Student: What surface does the binder cover? The target is a DUF397 domain-containing protein from Nocardia uniformis.

Target sequence: MNTSTTAPRSGWFKASFSSQSSNCVEVRFGEASVLIRDSKYHGDPFRQPVVSIPTAIWESFLKIVTGTPVDATVIQRLPVIDRDEGTGRTAIRDLHGVCLVYTADEWMAFTAGIYAGEFTPAAA

Starting binder: SEIEKLIRVLKIIEKRIKKLEKMLKKSDSPVAKRRIKRNIRDAKRLYIFILKMLIEAIKKALAKNNQ

Folding the sequences together gives this model.
Amino acid sequence: MNTSTTAPRSGWFKASFSSQSSNCVEVRFGEASVLIRDSKYHGDPFRQPVVSIPTAIWESFLKIVTGTPVDATVIQRLPVIDRDEGTGRTAIRDLHGVCLVYTADEWMAFTAGIYAGEFTPAAA
Amino acid sequence: SEIEKLIRVLKIIEKRIKKLEKMLKKSDSPVAKRRIKRNIRDAKRLYIFILKMLIEAIKKALAKNNQ
């Protein structure tokens, strides 16, 4: 078990509100796109599902997570967010059919990170 | 500090809930109303989630002062 804090690796990071769990929403900023994956994936790394969102509309995705209205033409280019009221789980499905599913706690930690400004590329 | 960050986030969520409640009152679409109500419920659950973290942070700070 690593007992010391280390810098983020491979450019993947998570909200500071999810530090008590290894199960979380992980995000990576690329030049053309922002990538989202699930830290609890244990399968073949080459098959790990990754949702990709164009960098230009990443902040629009953050808006829809917090319930802020976004132009309909932009929404059509973003993943669909579905909440299962029975289980409390949240699924995000992109236009390529990639689906990531998170528990309520995982999604709440991610959303808190959005409110704290942790997922804005210019946040420093 | 962690405590300052948590308080700041709680204030932001509170403002968001109030804005969503205004949007709910102005909406006249049943589909939109259901979506906004769900967003309010989710925001309230998030508020409680962060409030619990704030309480724990305060407890840790008080325990360190008392030794």

Tutor: Its two helices lie across a largely hydrophobic, helical patch that includes target F17, M108, A112 and Y115. Nearby are the target's T66–P69 stretch and its charged R83, E85 and E118. All structures and outcomes here are computed predictions, judged at the interface, rather than measurements.

Student: Does the binder mutation R41Y improve or worsen predicted binding?

Tutor: Neither; it looks neutral. On helix 2, R41 forms a salt bridge with target E85, whereas tyrosine only grazes target R83. That bridge seems dispensable, but we keep the starting design.

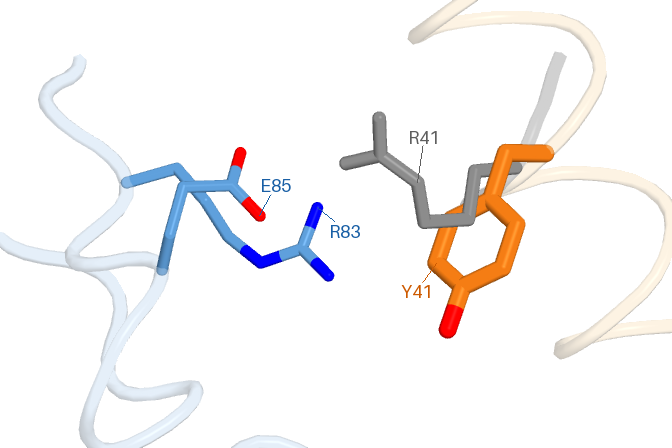
R41Y near target R83 and E85, with the old side chain gray, the new one orange and target residues blue. Only one of the repeated predictions is pictured each time, with dashes for its possible hydrogen bonds; a bond that most other predictions lack is treated as absent in the text.

Student: What happens to affinity with K5N/M53I?

Tutor: Predicted affinity falls. On helix 1, K5 hydrogen-bonds to target S16, packs against F17 and pairs with E118; the shorter, uncharged asparagine holds none of these. Position 53, on helix 2, still meets target F17. Losing lysine is the likelier cause, though it isn't isolated.

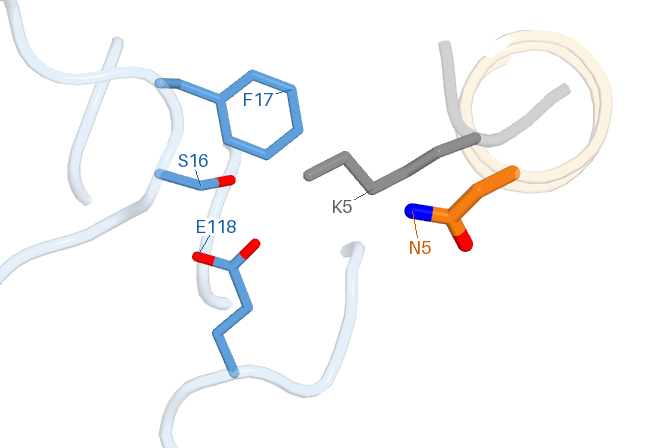
K5N beside target S16, F17 and E118.

Student: Does I12G/R45K/F49T make a better or a worse binder?

Tutor: A worse one, by prediction. Glycine almost abandons target Y115, and threonine retains little of F49's contact with target M108 and A109. Position 45 stays positive beside target R83. Binder R16 also loses its backbone hydrogen bonds to the target. Reduced hydrophobic packing plausibly contributes.

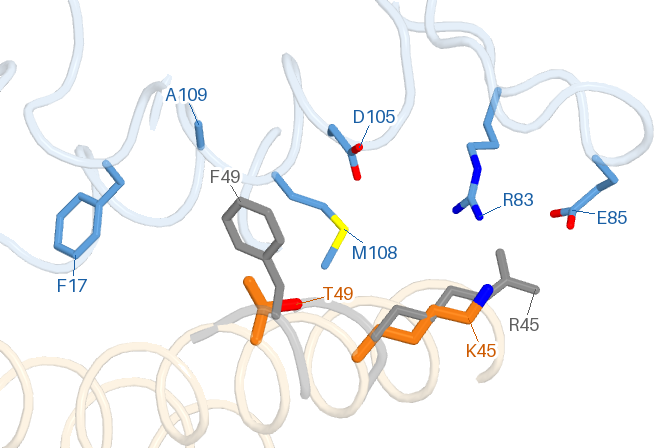
F49T and R45K near target R83, M108 and A109.

Student: Does N39Y make the binder stickier?

Tutor: Yes, it is predicted to be stickier. On helix 2, N39 hardly reaches target G67. Tyrosine lies against target T66 and G67 and hydrogen-bonds to the I64 backbone, which apparently outweighs binder R38 losing contact with target R83. This becomes the running best.

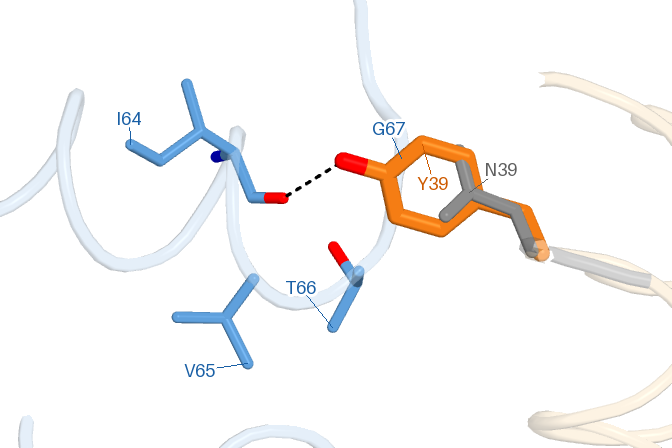
N39Y beside target I64, T66 and G67.

Student: Does I13L/R41N improve or worsen that design?

Tutor: It worsens predicted binding. Leucine still contacts target Y115, while asparagine gives up the bridge to target E85. Since R41Y loses that bridge harmlessly, I suspect isoleucine's shape matters, but this pair cannot prove it.

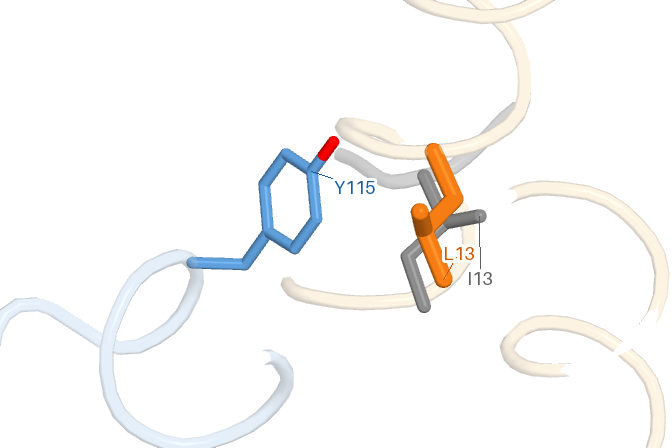
I13L against target Y115.

Student: What happens to affinity with I13P/R45D/L46N?

Tutor: Modelled affinity falls sharply, although aspartate gains a salt bridge with target R83. L46 nestles among target M108, T111, A112 and Y115; asparagine keeps only T111 and Y115. Proline still touches Y115 but may distort helix 1, and binder Y39 loses its hydrogen bond. The blame cannot be divided.

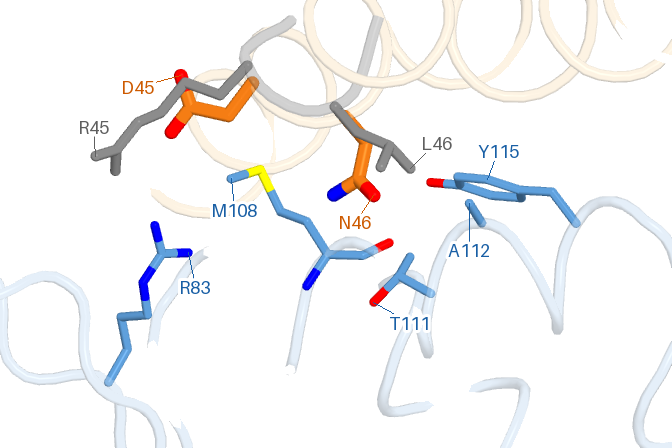
L46N and R45D near target R83, M108, A112 and Y115.

Student: Is the binder better or worse with L6W/F49Y?

Tutor: Far worse, in the prediction. Position 6 still meets target F17 and position 49 still meets target M108, but binder M53 loses F17. The larger side chains may disturb the fit there.

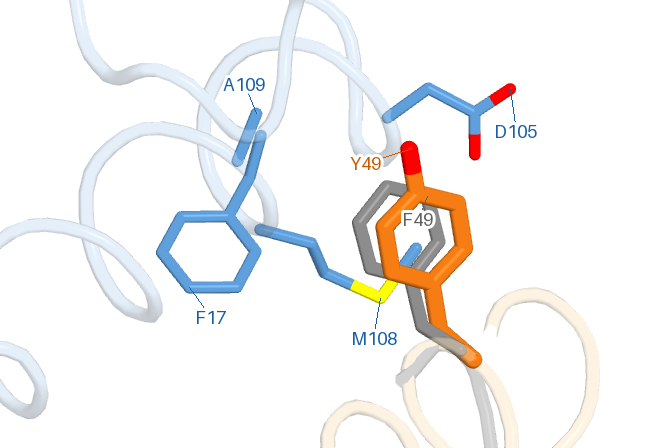
F49Y near target F17, M108 and A109.

Student: Is it stickier with I50Y/M53A?

Tutor: No, it is expected to be far less sticky, and no reliable bound arrangement emerges. Beforehand, both residues contact target F17, and I50 also meets A112. Tyrosine might crowd that space while alanine leaves a gap.

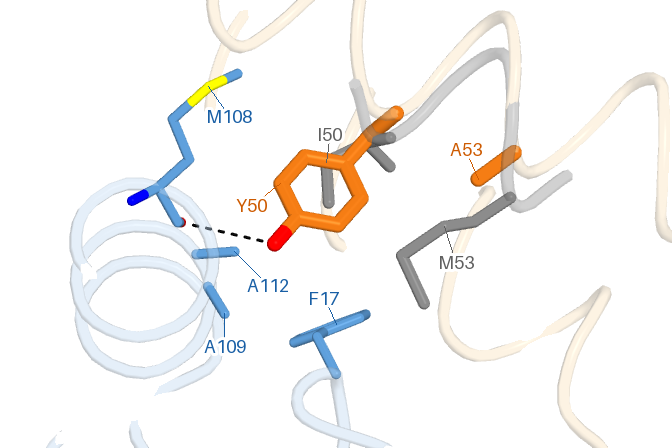
I50Y and M53A near target F17 and A112.

Student: Does L6W alone improve or worsen binding?

Tutor: It worsens predicted binding. Tryptophan contacts target F17 just as leucine does, so the contacts don't explain why. The milder loss suggests that F49Y adds harm when the two are combined.

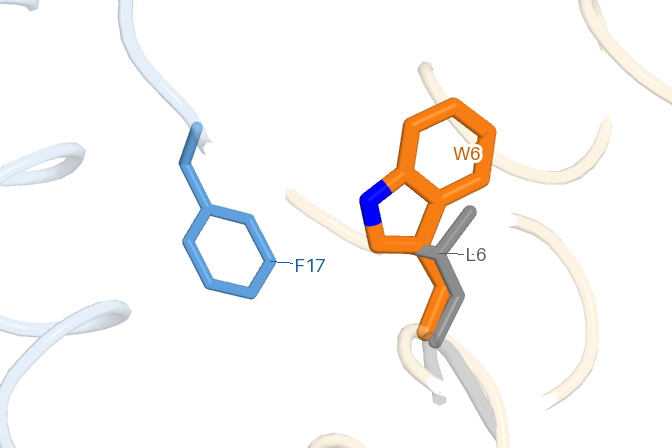
L6W against target F17.

Student: What happens to affinity with R16M/L46Y?

Tutor: Computed affinity drops steeply. Methionine keeps R16's contact with target Y115 but loses its hydrogen bond to target T68. Tyrosine at 46 loses target A112, perhaps being too large to settle against it. Either could be responsible.

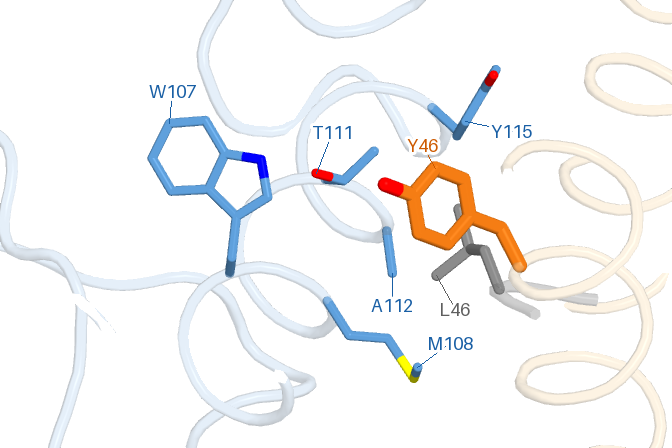
L46Y among target M108, T111, A112 and Y115.

Student: Does R16F give a better or a worse binder?

Tutor: A worse one, as modelled. Phenylalanine rests against target T66 and Y115 but cannot hydrogen-bond to T68. Added packing apparently doesn't replace that polar link.

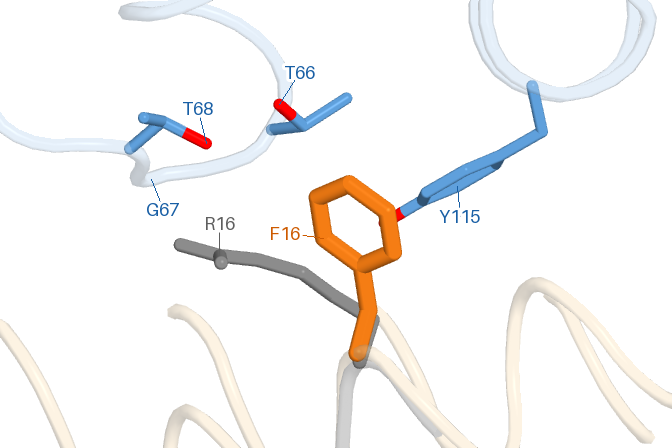
R16F near target T66, T68 and Y115.

Student: Does I13K make it stickier?

Tutor: No, predicted binding is far weaker, with no dependable placement on the target. Isoleucine sits against the ring of target Y115, and a charge is probably costly in that hydrophobic spot.

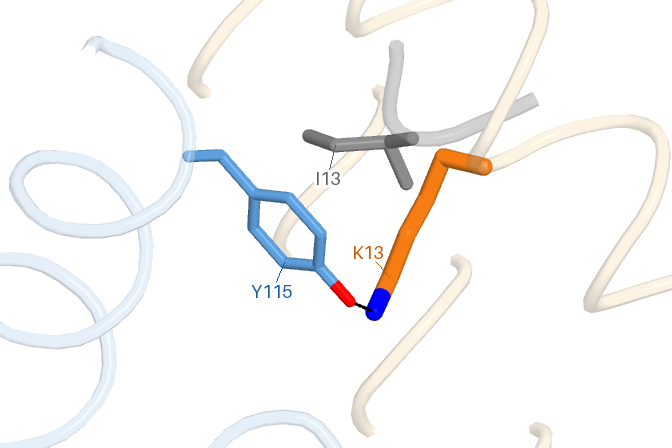
I13K beside target Y115.

Student: Does L46F improve or worsen binding?

Tutor: It greatly worsens predicted binding, leaving the complex uncertain. Phenylalanine is hydrophobic like leucine, so size or shape is the likely problem: the space among target M108, T111, A112 and Y115 seems unsuited to a ring.

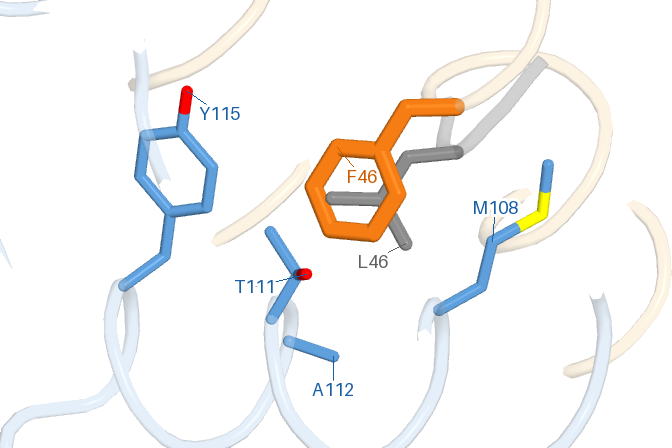
L46F among target M108, T111, A112 and Y115.

Student: What happens to affinity with R16Q/I50V?

Tutor: Predicted affinity rises. Glutamine keeps the hydrogen bond to target T68 and the contact with Y115, and also bonds to the T66 backbone. Valine loses target F17 and only brushes A112. Glutamine's amide looks the likelier benefit, though neither mutation is tested alone. Both join Y39 in the running best.

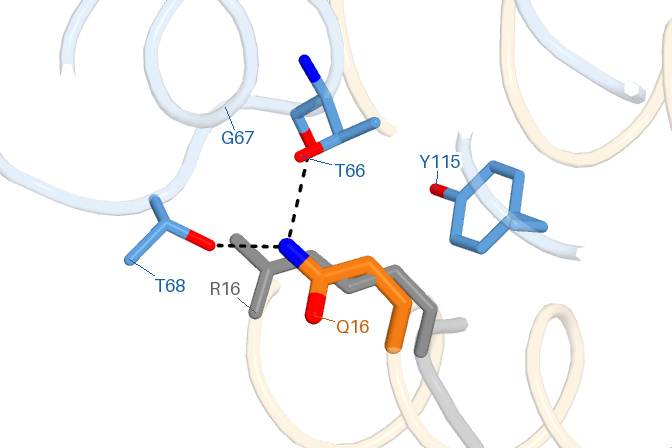
R16Q near target T66, T68 and Y115.

Student: Does R41K/L46Q make a better or a worse binder?

Tutor: Neither; it is predicted to stay comparable, so the running best stands. Lysine loses the bridge to target E85. Glutamine loses target A112 but retains M108, T111 and Y115, adding a hydrogen bond to the M108 backbone. Binder F49 also gains target D105. Position 46 can apparently accept a flexible polar side chain that finds a partner.

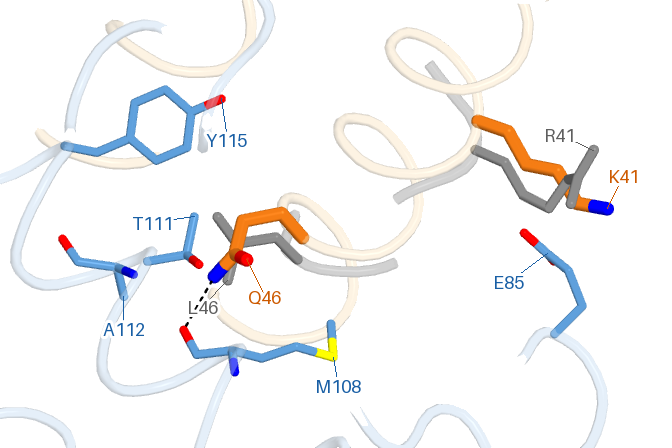
L46Q and R41K near target E85, M108, T111 and Y115.

Student: Does I12L/K33R/R45E make it stickier?

Tutor: Yes, stickier by prediction. Glutamate replaces a positive charge near target R83 with a salt bridge to it. Leucine preserves the contact with target Y115, and position 33 has no lasting target contact either way. The charge reversal is the plausible cause, though not isolated. All three enter the running best.

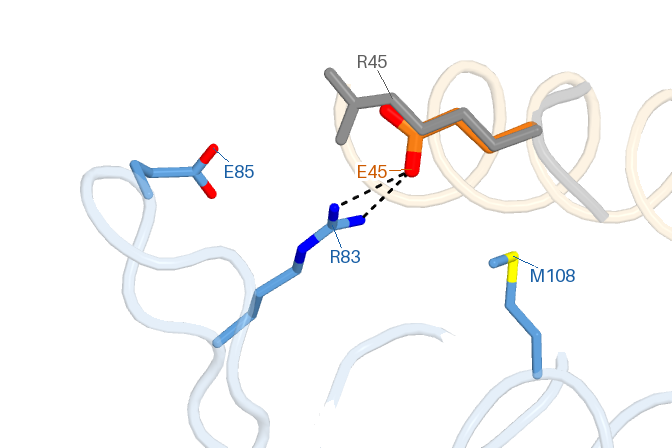
R45E near target R83, E85 and M108.

Student: Does I13W/M53R improve or worsen binding?

Tutor: It worsens predicted binding severely, and no trustworthy complex forms. Bulky tryptophan replaces the isoleucine against target Y115, and charged arginine replaces the methionine against target F17. Either could spoil the packing.

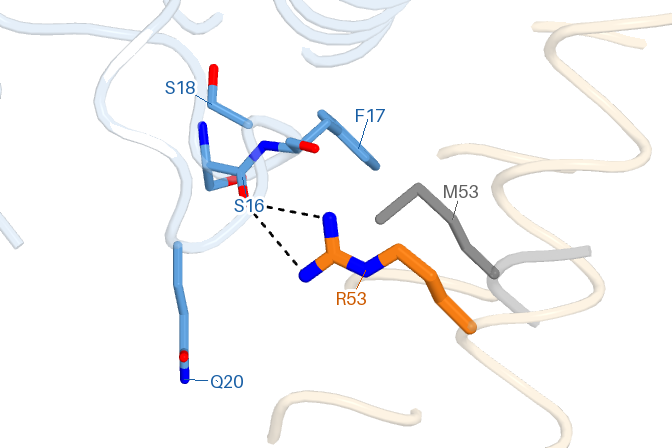
M53R near target S16 and F17.

Student: Which design is best overall?

Tutor: The one carrying I12L/R16Q/K33R/N39Y/R45E/I50V. It is predicted to bind far better than the start, with a confidently modelled interface.

Final binder: SEIEKLIRVLKLIEKQIKKLEKMLKKSDSPVARRRIKRYIRDAKELYIFVLKMLIEAIKKALAKNNQ

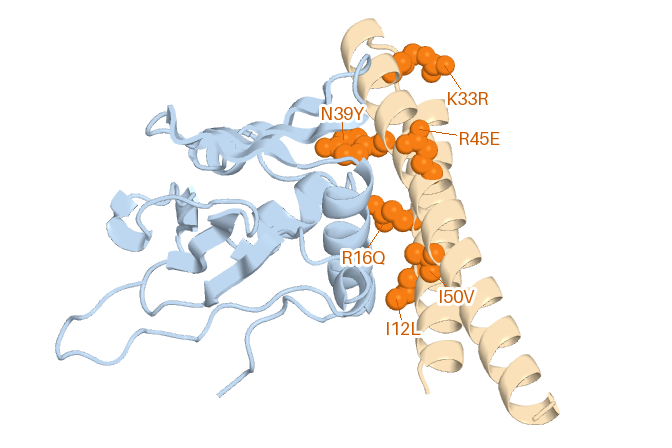
The final complex, with the target pale blue, the binder pale orange and side chains that differ from the start as orange spheres.

Student: So what does this target want from a binder?

Tutor: The predictions favor a close hydrophobic fit edged with polar partners. Binder L6 and M53 cover target F17; V9, L12 and I13 meet target Y115; and L46 and F49 lie against the helix bearing target M108.

Around these, they favor binder K5 reaching target S16 and E118, Y39 bonding to the target I64 backbone, and Q16 bonding to target T66 and T68. Target R83 suits acidic partners, here binder D42 and E45, while binder position 41 seems tolerant.

They disfavor tryptophan at binder position 6, rings at 46, lysine at 13 and side chains at 16 that cannot hydrogen-bond. Every design that alters I13, F49 or M53 also fares worse, mostly alongside other mutations, so the cautious choice is to keep all three.